Biochemist: How does a binder grip a helix end and a loose tail, with exposed backbone to satisfy and only scattered nonpolar side chains to cover? That is our site on a nicotinamidase-related amidase from Fulvivirgaceae.

The target is: MTASEKTALIVIDVQYGIDEAGHWGGNRNNPSAEDNIARLLKHCRALNLPIVIIQHDSVDPSSPFRPGQKGNQLKDFVTVLPGEKSIHKSTANAFIRTDLENFLRAHNISKVIITGFVTNNSVEATARMAGELGFRTTVVSDATASFDKIGVDGATYSSTLIHQVSLSNLKDEYASIATTAEVIASLTPTSKPLIA

The starting minibinder is: MVLIKSEVKNGKRLNVVLDEKGNFWFILFPKPDEHFAVHVPAGQLTEEKALELHKKLINKDFKDLDEFYDEIKEFVKEYLKEKKEAEQ

A model of the two together, with the target as the first chain:
Amino acid sequence: MTASEKTALIVIDVQYGIDEAGHWGGNRNNPSAEDNIARLLKHCRALNLPIVIIQHDSVDPSSPFRPGQKGNQLKDFVTVLPGEKSIHKSTANAFIRTDLENFLRAHNISKVIITGFVTNNSVEATARMAGELGFRTTVVSDATASFDKIGVDGATYSSTLIHQVSLSNLKDEYASIATTAEVIASLTPTSKPLIA
Amino acid sequence: MVLIKSEVKNGKRLNVVLDEKGNFWFILFPKPDEHFAVHVPAGQLTEEKALELHKKLINKDFKDLDEFYDEIKEFVKEYLKEKKEAEQ
């Protein structure tokens, strides 16, 4: 059997707490990111592709992602379906102290498509490690988002700048960058057209 | 792509999917890492007929794509013949 590149969709930290914009820095870019994540979920489910849902359990008592509150709960559209993988993490990197790598290897997954929040934190950390571990990694630019960030120089860097710089640092070193539409096109299998 | 129907029976999965061009896709997964995919061009089936075909397909076993394709082809051919006769 010719080894085809088996692909999984990884959905990172799409939890109600992401809507606490003030906690994250405000002015979130990519307001359509959730819609795009939903499109990717629908497409991958229609094609029976592996899906991994990552949920962040913050250890920071001030975080809206700490367990036991609404902010920790997954947004409704990312409800984990039977047969899908659910992983809880407590660091930015979804591989750290989780079974993510073991799951991917056990299912012969060699390519990962990463979506979710936020671009310059959990997304970046996870994508960087996936690339270093040898997975062919794609980050979906319009299915991820960032917030404004106070830089080391004290300046406020816009969410768009933070997002673009994070993706640029990943590009061609650890991951490919693609839009939701490009990913959907690339995942659509060849089907035999009926000629009646 | 919109998932219209998904069912698992005897370890196999069969999905009916409607794409943005109006084609119905019939995607059989005899096991998780294997699939047979056939799409029926827009206008050749209604959703009701696609669900009827799904019911017939999920109850059969297919050794390869050609068998899966042939079963779908015969169903669609018969439906289109009946539709044409009803219009006369």
């Amino acid at each position: 059997m010719t080894a085809s590149e088996k692909t999984a969709l990884i959905v990172i930290d799409v939890q109600y707490g992401i809507d606490e914009a003030g906690h994250w820095g405000g002015n979130r870019n990519n307001p359509s990111a959730e819609d795009n994540i939903a499109r990717l979920l629908k497409h991958c489910r229609a094609l029976n592709l592996p899906i991994v849902i990552i949920q962040h359990d913050s250890v920071d008592p001030s975080s809206p992602f700490r367990p036991g509150q609404k902010g920790n709960q997954l947004k409704d559209f990312v409800t984990v379906l039977p047969g899908e993988k659910s992983i809880h993490k407590s660091t930015a990197n979804a591989f750290i102290r989780t079974d993510l790598e073991n799951f991917l290897r056990a299912h012969n997954i060699s390519k990962v498509i990463i979506t979710g929040f936020v671009t310059n934190n959990s997304v970046e950390a996870t994508a960087r490690m996936a690339g270093e571990l040898g997975f062919r990694t794609t980050v979906v630019s319009d299915a991820t988002a960032s917030f404004d960030k106070i830089g080391v120089d004290g300046a406020t860097y816009s969410s768009t700048l933070i997002h673009q710089v994070s993706l640029s640092n990943l590009k061609d070193e650890y991951a490919s960058i693609a839009t939701t539409a490009e990913v959907i096109a690339s995942l659509t299998p060849t089907s035999k057209p009926l000629i009646a | 792509m919109v998932l219209i129907k998904s069912e698992v029976k005897n370890g196999k999965r069969l999905n009916v999917v409607l794409d943005e061009k109006g084609n119905f896709w019939f995607i059989l997964f005899p096991k998780p890492d294997e699939h047979f995919a056939v799409h029926v061009p827009a206008g050749q089936l209604t959703e009701e007929k696609a669900l009827e075909l799904h019911k017939k397909l999920i109850n059969k076993d297919f050794k390869d794509l050609d068998e899966f394709y042939d079963e779908i082809k015969e169903f669609v051919k018969e439906y289109l013949k009946e539709k044409k006769e009803a219009e006369q």

Structural biologist: Every structure and outcome here is computed, with no affinity measured. The binder's fourth strand pairs with the target's tail at Lys192 and Leu194, and its second helix covers those side chains. Its other strands reach the target's helix end around Ala46.

Biochemist: Are Val2Glu, His35Lys and His39Thr together expected to increase the binder's affinity?

Structural biologist: No, a large decrease is expected. His39, on the pairing strand, hydrogen-bonds to target Ser191 and rests against Pro193. Loop residue His35 only grazes target Pro189, and Val2 has no lasting contact. The mutant finds no reliable placement, so its new contacts are unknown.

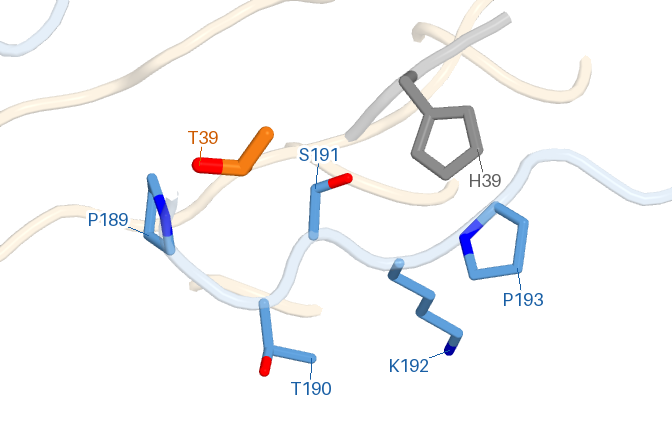
His39Thr overlaid on the earlier pose near target Ser191 and Pro193, with the old side chain gray, the new one orange and target residues blue. These views use one predicted model apiece and draw its polar contacts as dashes; the text follows the consensus of the predictions, so the two can differ.

Biochemist: Tell me plainly whether just Val2Glu and His39Thr help or harm.

Structural biologist: They harm predicted binding greatly, again leaving the pose uncertain. The loss therefore doesn't require Lys35. The smaller threonine might cover the target's tail less well than histidine, but its effect isn't isolated.

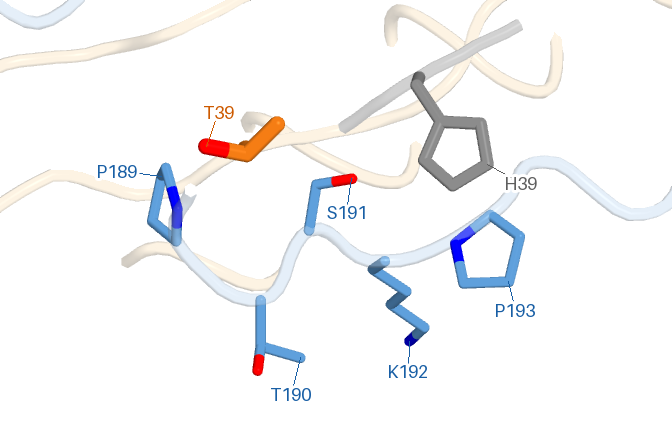
His39Thr overlaid on the earlier pose beside target Ser191, Lys192 and Pro193.

Biochemist: Suppose I introduce Val40Trp, Pro41Val and Lys73Gln. What happens?

Structural biologist: Predicted binding drops sharply. All three original side chains enclose target Leu194, from the strand, the following loop and the second helix. Tryptophan may overcrowd that pocket, though no dependable pose shows it.

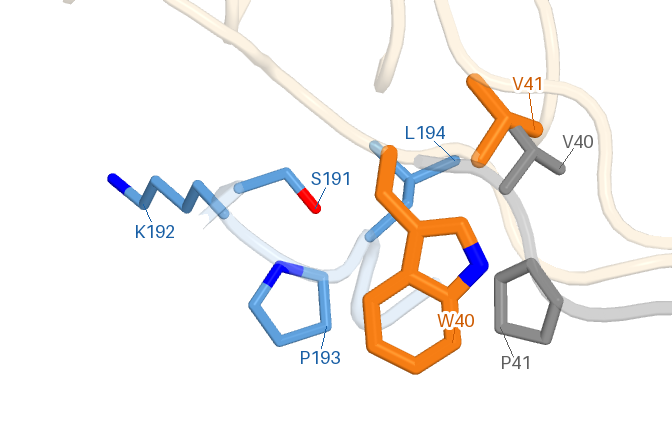
Val40Trp and Pro41Val overlaid on the earlier pose near target Pro193 and Leu194.

Biochemist: Sort Arg13Thr, Asp33Leu and His35Trp: stronger binder, weaker binder or no change?

Structural biologist: Weaker, by prediction. Arg13, on the second strand, lies against target Asn48, and loop residue Asp33 forms a salt bridge with target Lys6. The mutant shortens one, neutralizes the other and adds bulk at 35. Its placement is too uncertain to apportion blame.

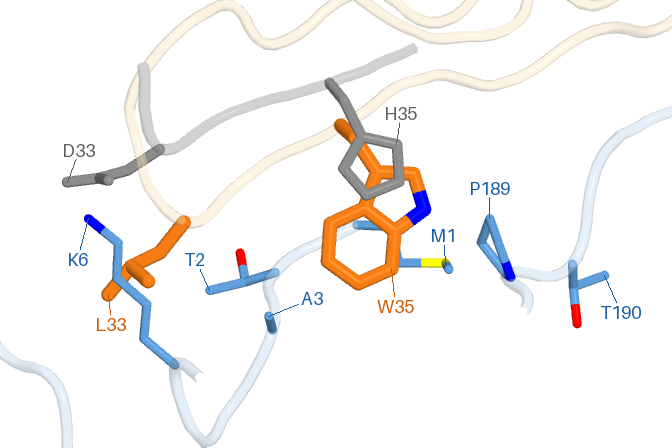
His35Trp and Asp33Leu with target Lys6, Pro189 and Thr190.

Biochemist: Is the His35Lys, His39Thr mutant better, worse or the same as the working design?

Structural biologist: Far worse in the prediction, with no settled pose, so Glu2 isn't required for such a loss either. Replacing His39, which touches target Ser191 and Pro193, is common to these related mutants, but always comes with another change.

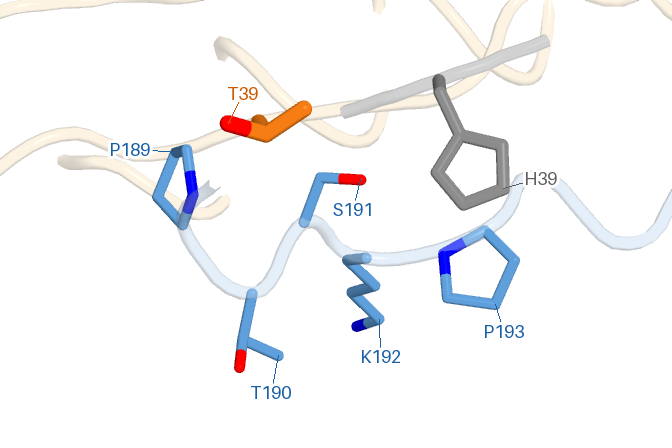
His39Thr overlaid on the earlier pose along target Pro189 to Pro193.

Biochemist: Are Trp25Gln and Val38Glu expected to raise affinity?

Structural biologist: No, a steep fall is expected. Trp25, on the third strand, spreads its ring over target Thr188, Pro189 and Ser191, while Val38 only brushes the tail. No binding mode emerges clearly. Glutamine presumably cannot replace that broad surface, and a charge may unsettle the pairing strand.

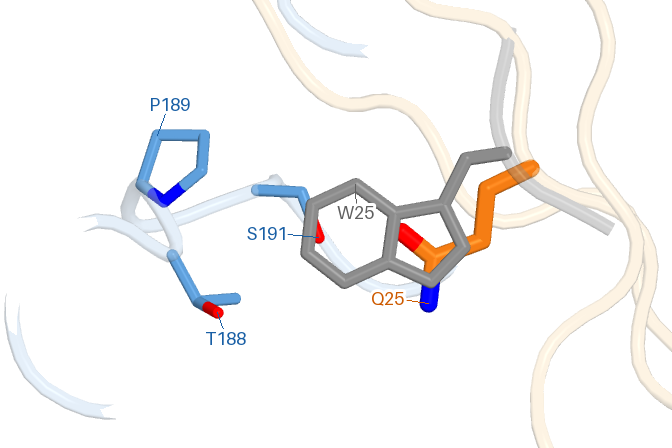
Trp25Gln overlaid on the earlier pose beside target Thr188, Pro189 and Ser191.

Biochemist: Do Asn15Glu and Phe29Asn help or harm?

Structural biologist: They do great harm to predicted binding, and the pose becomes unreliable. On the second strand, Asn15 hydrogen-bonds to the backbone of target Ala46; on the third, Phe29 covers target Leu47 and Asn48. Glutamate cannot donate to a backbone carbonyl, and asparagine offers little nonpolar surface. Either could matter.

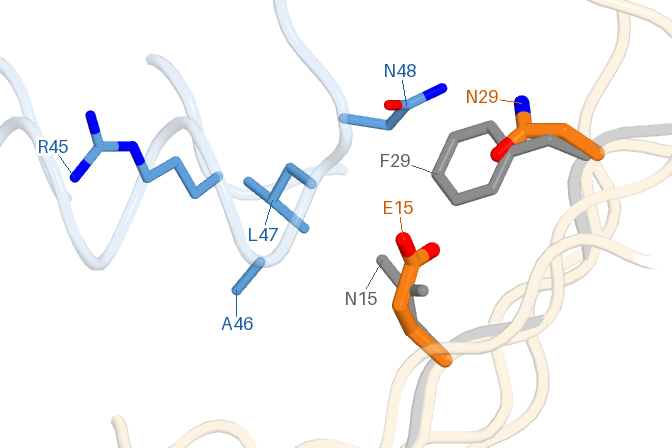
Asn15Glu and Phe29Asn overlaid on the earlier pose near target Ala46, Leu47 and Asn48.

Biochemist: What happens if I introduce Val17Arg, Phe29Ile and Gln44Met?

Structural biologist: Modelled binding decreases. Val17, on the second strand, touches target Ala46, and loop residue Gln44 skims the tail's end. Arginine may be too large there, or isoleucine a poor substitute for the flat ring against target Leu47. The uncertain pose cannot decide it.

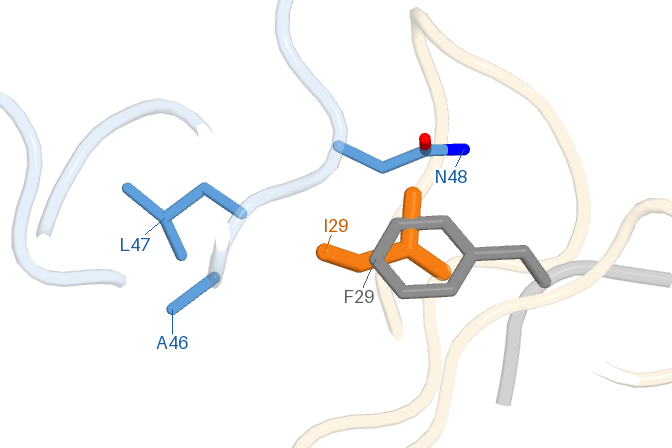
Phe29Ile beside target Ala46, Leu47 and Asn48.

Biochemist: Which bin takes Val2Glu, Asp33Gly and His39Thr: stronger, weaker or unchanged?

Structural biologist: Stronger, as predicted, and this becomes the working design. Thr39 keeps the hydrogen bond to target Ser191 and the backbone pairing, but no longer touches Pro193. Glu2 just reaches target Lys42. Gly33 gives up the salt bridge to target Lys6, and binder Pro41 leaves target Leu194.

Asp33Gly alone separates this from the Val2Glu, His39Thr mutant, so it makes the difference in that background. The contacts don't explain why; perhaps glycine lets the loop relax.

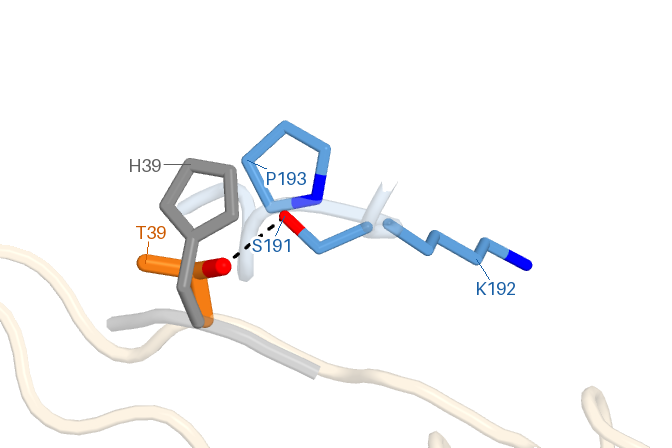
His39Thr with target Ser191, Lys192 and Pro193.

Biochemist: Is the Val16Leu, Gln44Asp mutant better, worse or the same?

Structural biologist: Predicted to be better, so both substitutions are carried forward. Position 16, on the second strand, has no lasting target contact either way. Gln44 grazed target Leu194, whereas Asp44 grazes Ala196, and binder Pro41 returns to target Leu194. That restored packing may help, but neither substitution can be credited alone.

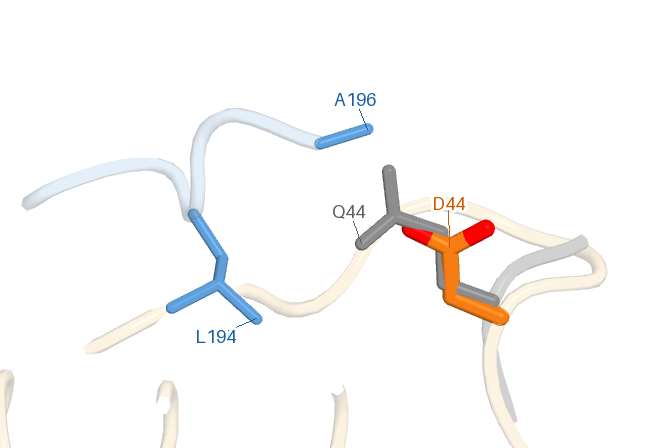
Gln44Asp near target Leu194 and Ala196.

Biochemist: Are Leu16Val and Ile72Val expected to increase affinity?

Structural biologist: No, a decrease is expected. Val72, in the second helix, still touches target Leu194 with one carbon fewer, and Val16 stays off the interface. Binder Pro41 loses its contact again. The pocket may be looser, through either the smaller side chain or the reversal at 16.

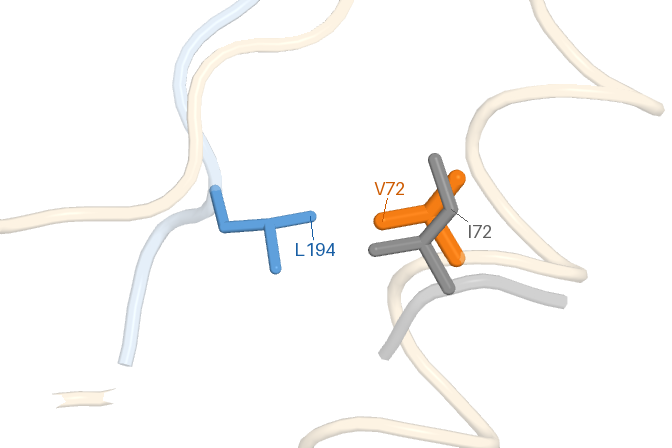
Ile72Val against target Leu194.

Biochemist: Plainly, do Thr39Ile, Asp66Glu and Lys73Pro help or harm?

Structural biologist: They harm predicted binding severely, leaving no trustworthy pose. Isoleucine lacks the hydroxyl that Thr39 offers target Ser191. Glutamate keeps the charge but lengthens Asp66's reach to target Lys192, and proline probably disrupts the helix where Lys73 covers target Leu194.

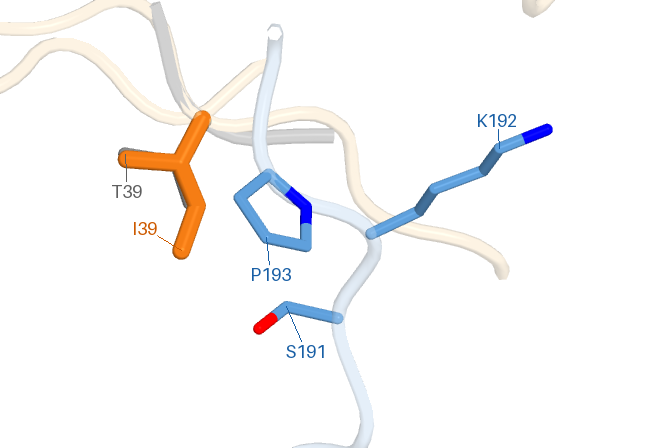
Thr39Ile beside target Ser191, Lys192 and Pro193.

Biochemist: Say I introduce Leu3Arg, Trp25Phe and Asp44Gly. What happens?

Structural biologist: Computed binding falls a long way, and the placement is unclear. Leu3, on the first strand, sits against target Ala46, a nonpolar contact that arginine probably suits poorly. Phenylalanine also shrinks the ring over target Pro189 and Ser191, while glycine removes a marginal contact with Ala196.

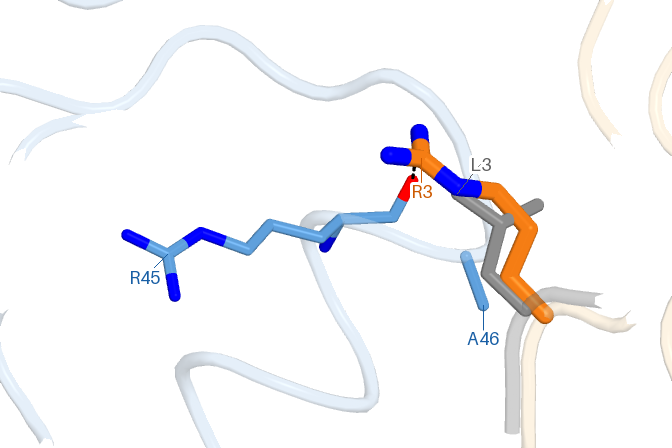
Leu3Arg near target Arg45 and Ala46.

Biochemist: Sort Val17Ala, His35Lys and Phe36Leu: stronger, weaker or unchanged?

Structural biologist: A much stronger predicted binder, and the new working design. Ala17 barely reaches target Ala46, Lys35 lies against target Pro189 as His35 now did, and strand position 36 stays off the interface. The gains appear elsewhere: binder Met1's backbone hydrogen-bonds to target His43, and Glu2 packs against target Lys42, forming a salt bridge. A smaller residue at 17 may let the sheet settle closer, which fits the loss with arginine there, but no substitution is isolated.

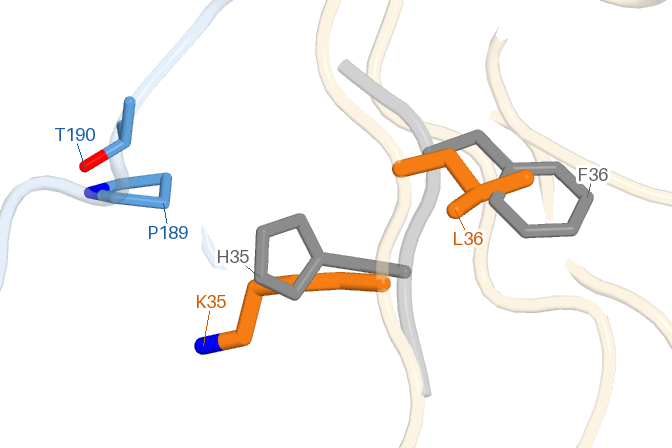
His35Lys and Phe36Leu near target Pro189 and Thr190.

Biochemist: Is the Met1Phe, Val40Pro, Lys73Gln mutant better, worse or the same?

Structural biologist: Far worse, by prediction. Phe1 keeps methionine's contacts and adds target Leu47. Pro40 and Gln73 still touch target Leu194, but Gln73 trades a hydrogen bond to target Ile195's backbone for packing. Binder Glu2 stops packing against target Lys42, and Thr39 loses its backbone pairing with target Lys192 and Leu194. The neighbouring proline plausibly distorts that strand.

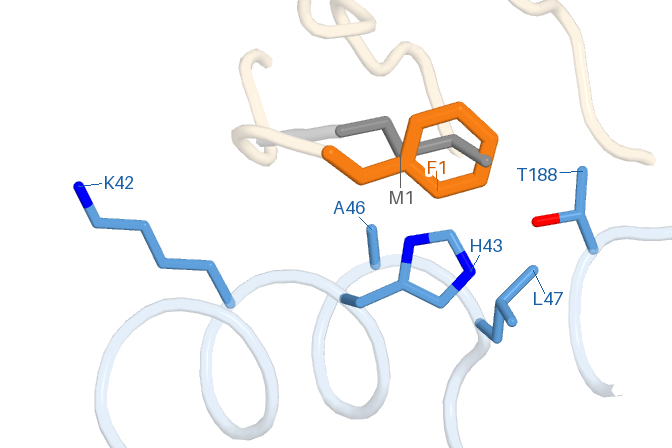
Met1Phe beside target His43, Ala46 and Leu47.

Biochemist: Are Asn15Leu and Phe29Met expected to increase affinity?

Structural biologist: No, a large decrease is expected, with no dependable pose. Leucine cannot make Asn15's hydrogen bond to target Ala46, and flexible methionine may cover target Leu47 and Asn48 less well than a ring. That fits the earlier losses at these positions, though neither changes alone.

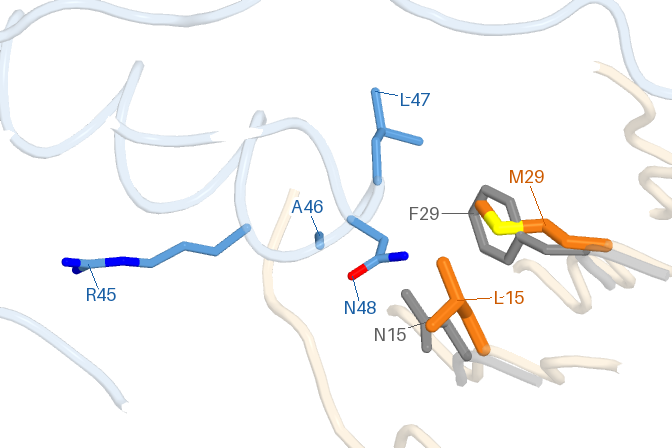
Asn15Leu and Phe29Met near target Ala46, Leu47 and Asn48.

Biochemist: Which design comes out best overall?

Structural biologist: The one carrying Val2Glu, Val16Leu, Val17Ala, Asp33Gly, His35Lys, Phe36Leu, His39Thr and Gln44Asp. It is predicted to bind far better than the start, with a confidently modelled interface.

Its sequence is: MELIKSEVKNGKRLNLALDEKGNFWFILFPKPGEKLAVTVPAGDLTEEKALELHKKLINKDFKDLDEFYDEIKEFVKEYLKEKKEAEQ

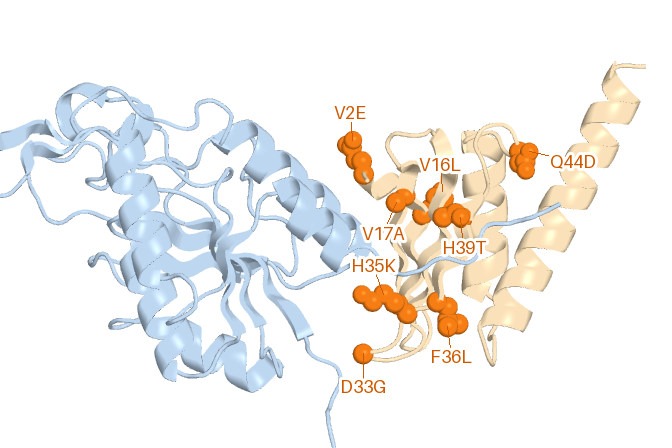
The whole final complex, with the target pale blue, the binder pale orange and side chains that differ from the start as orange spheres.

Biochemist: So what does this target want from a binder?

Structural biologist: Along the tail, the predictions favor a regular strand, with binder Ala37 and Thr39 pairing to the backbone and a hydrogen-bonding side chain at 39 for target Ser191. Binder Val40, Pro41, Tyr69, Ile72, Lys73 and Val76 enclose target Leu194 with aliphatic and aromatic surface. Binder Asp66 supplies a negative charge for target Lys192, and Trp25 a broad ring over target Pro189.

At the helix end, they favor an amide at binder 15 and nonpolar Leu3 for target Ala46, an aromatic at 29 over target Leu47, and an acid at 2 for target Lys42. The best design also has small residues at 17 and 33.

They disfavor proline within the pairing strand or second helix, bulk at 40, long positive side chains facing target Ala46, and replacing the rings at 25 and 29. Since substitutions come in groups, most of these preferences remain inferences.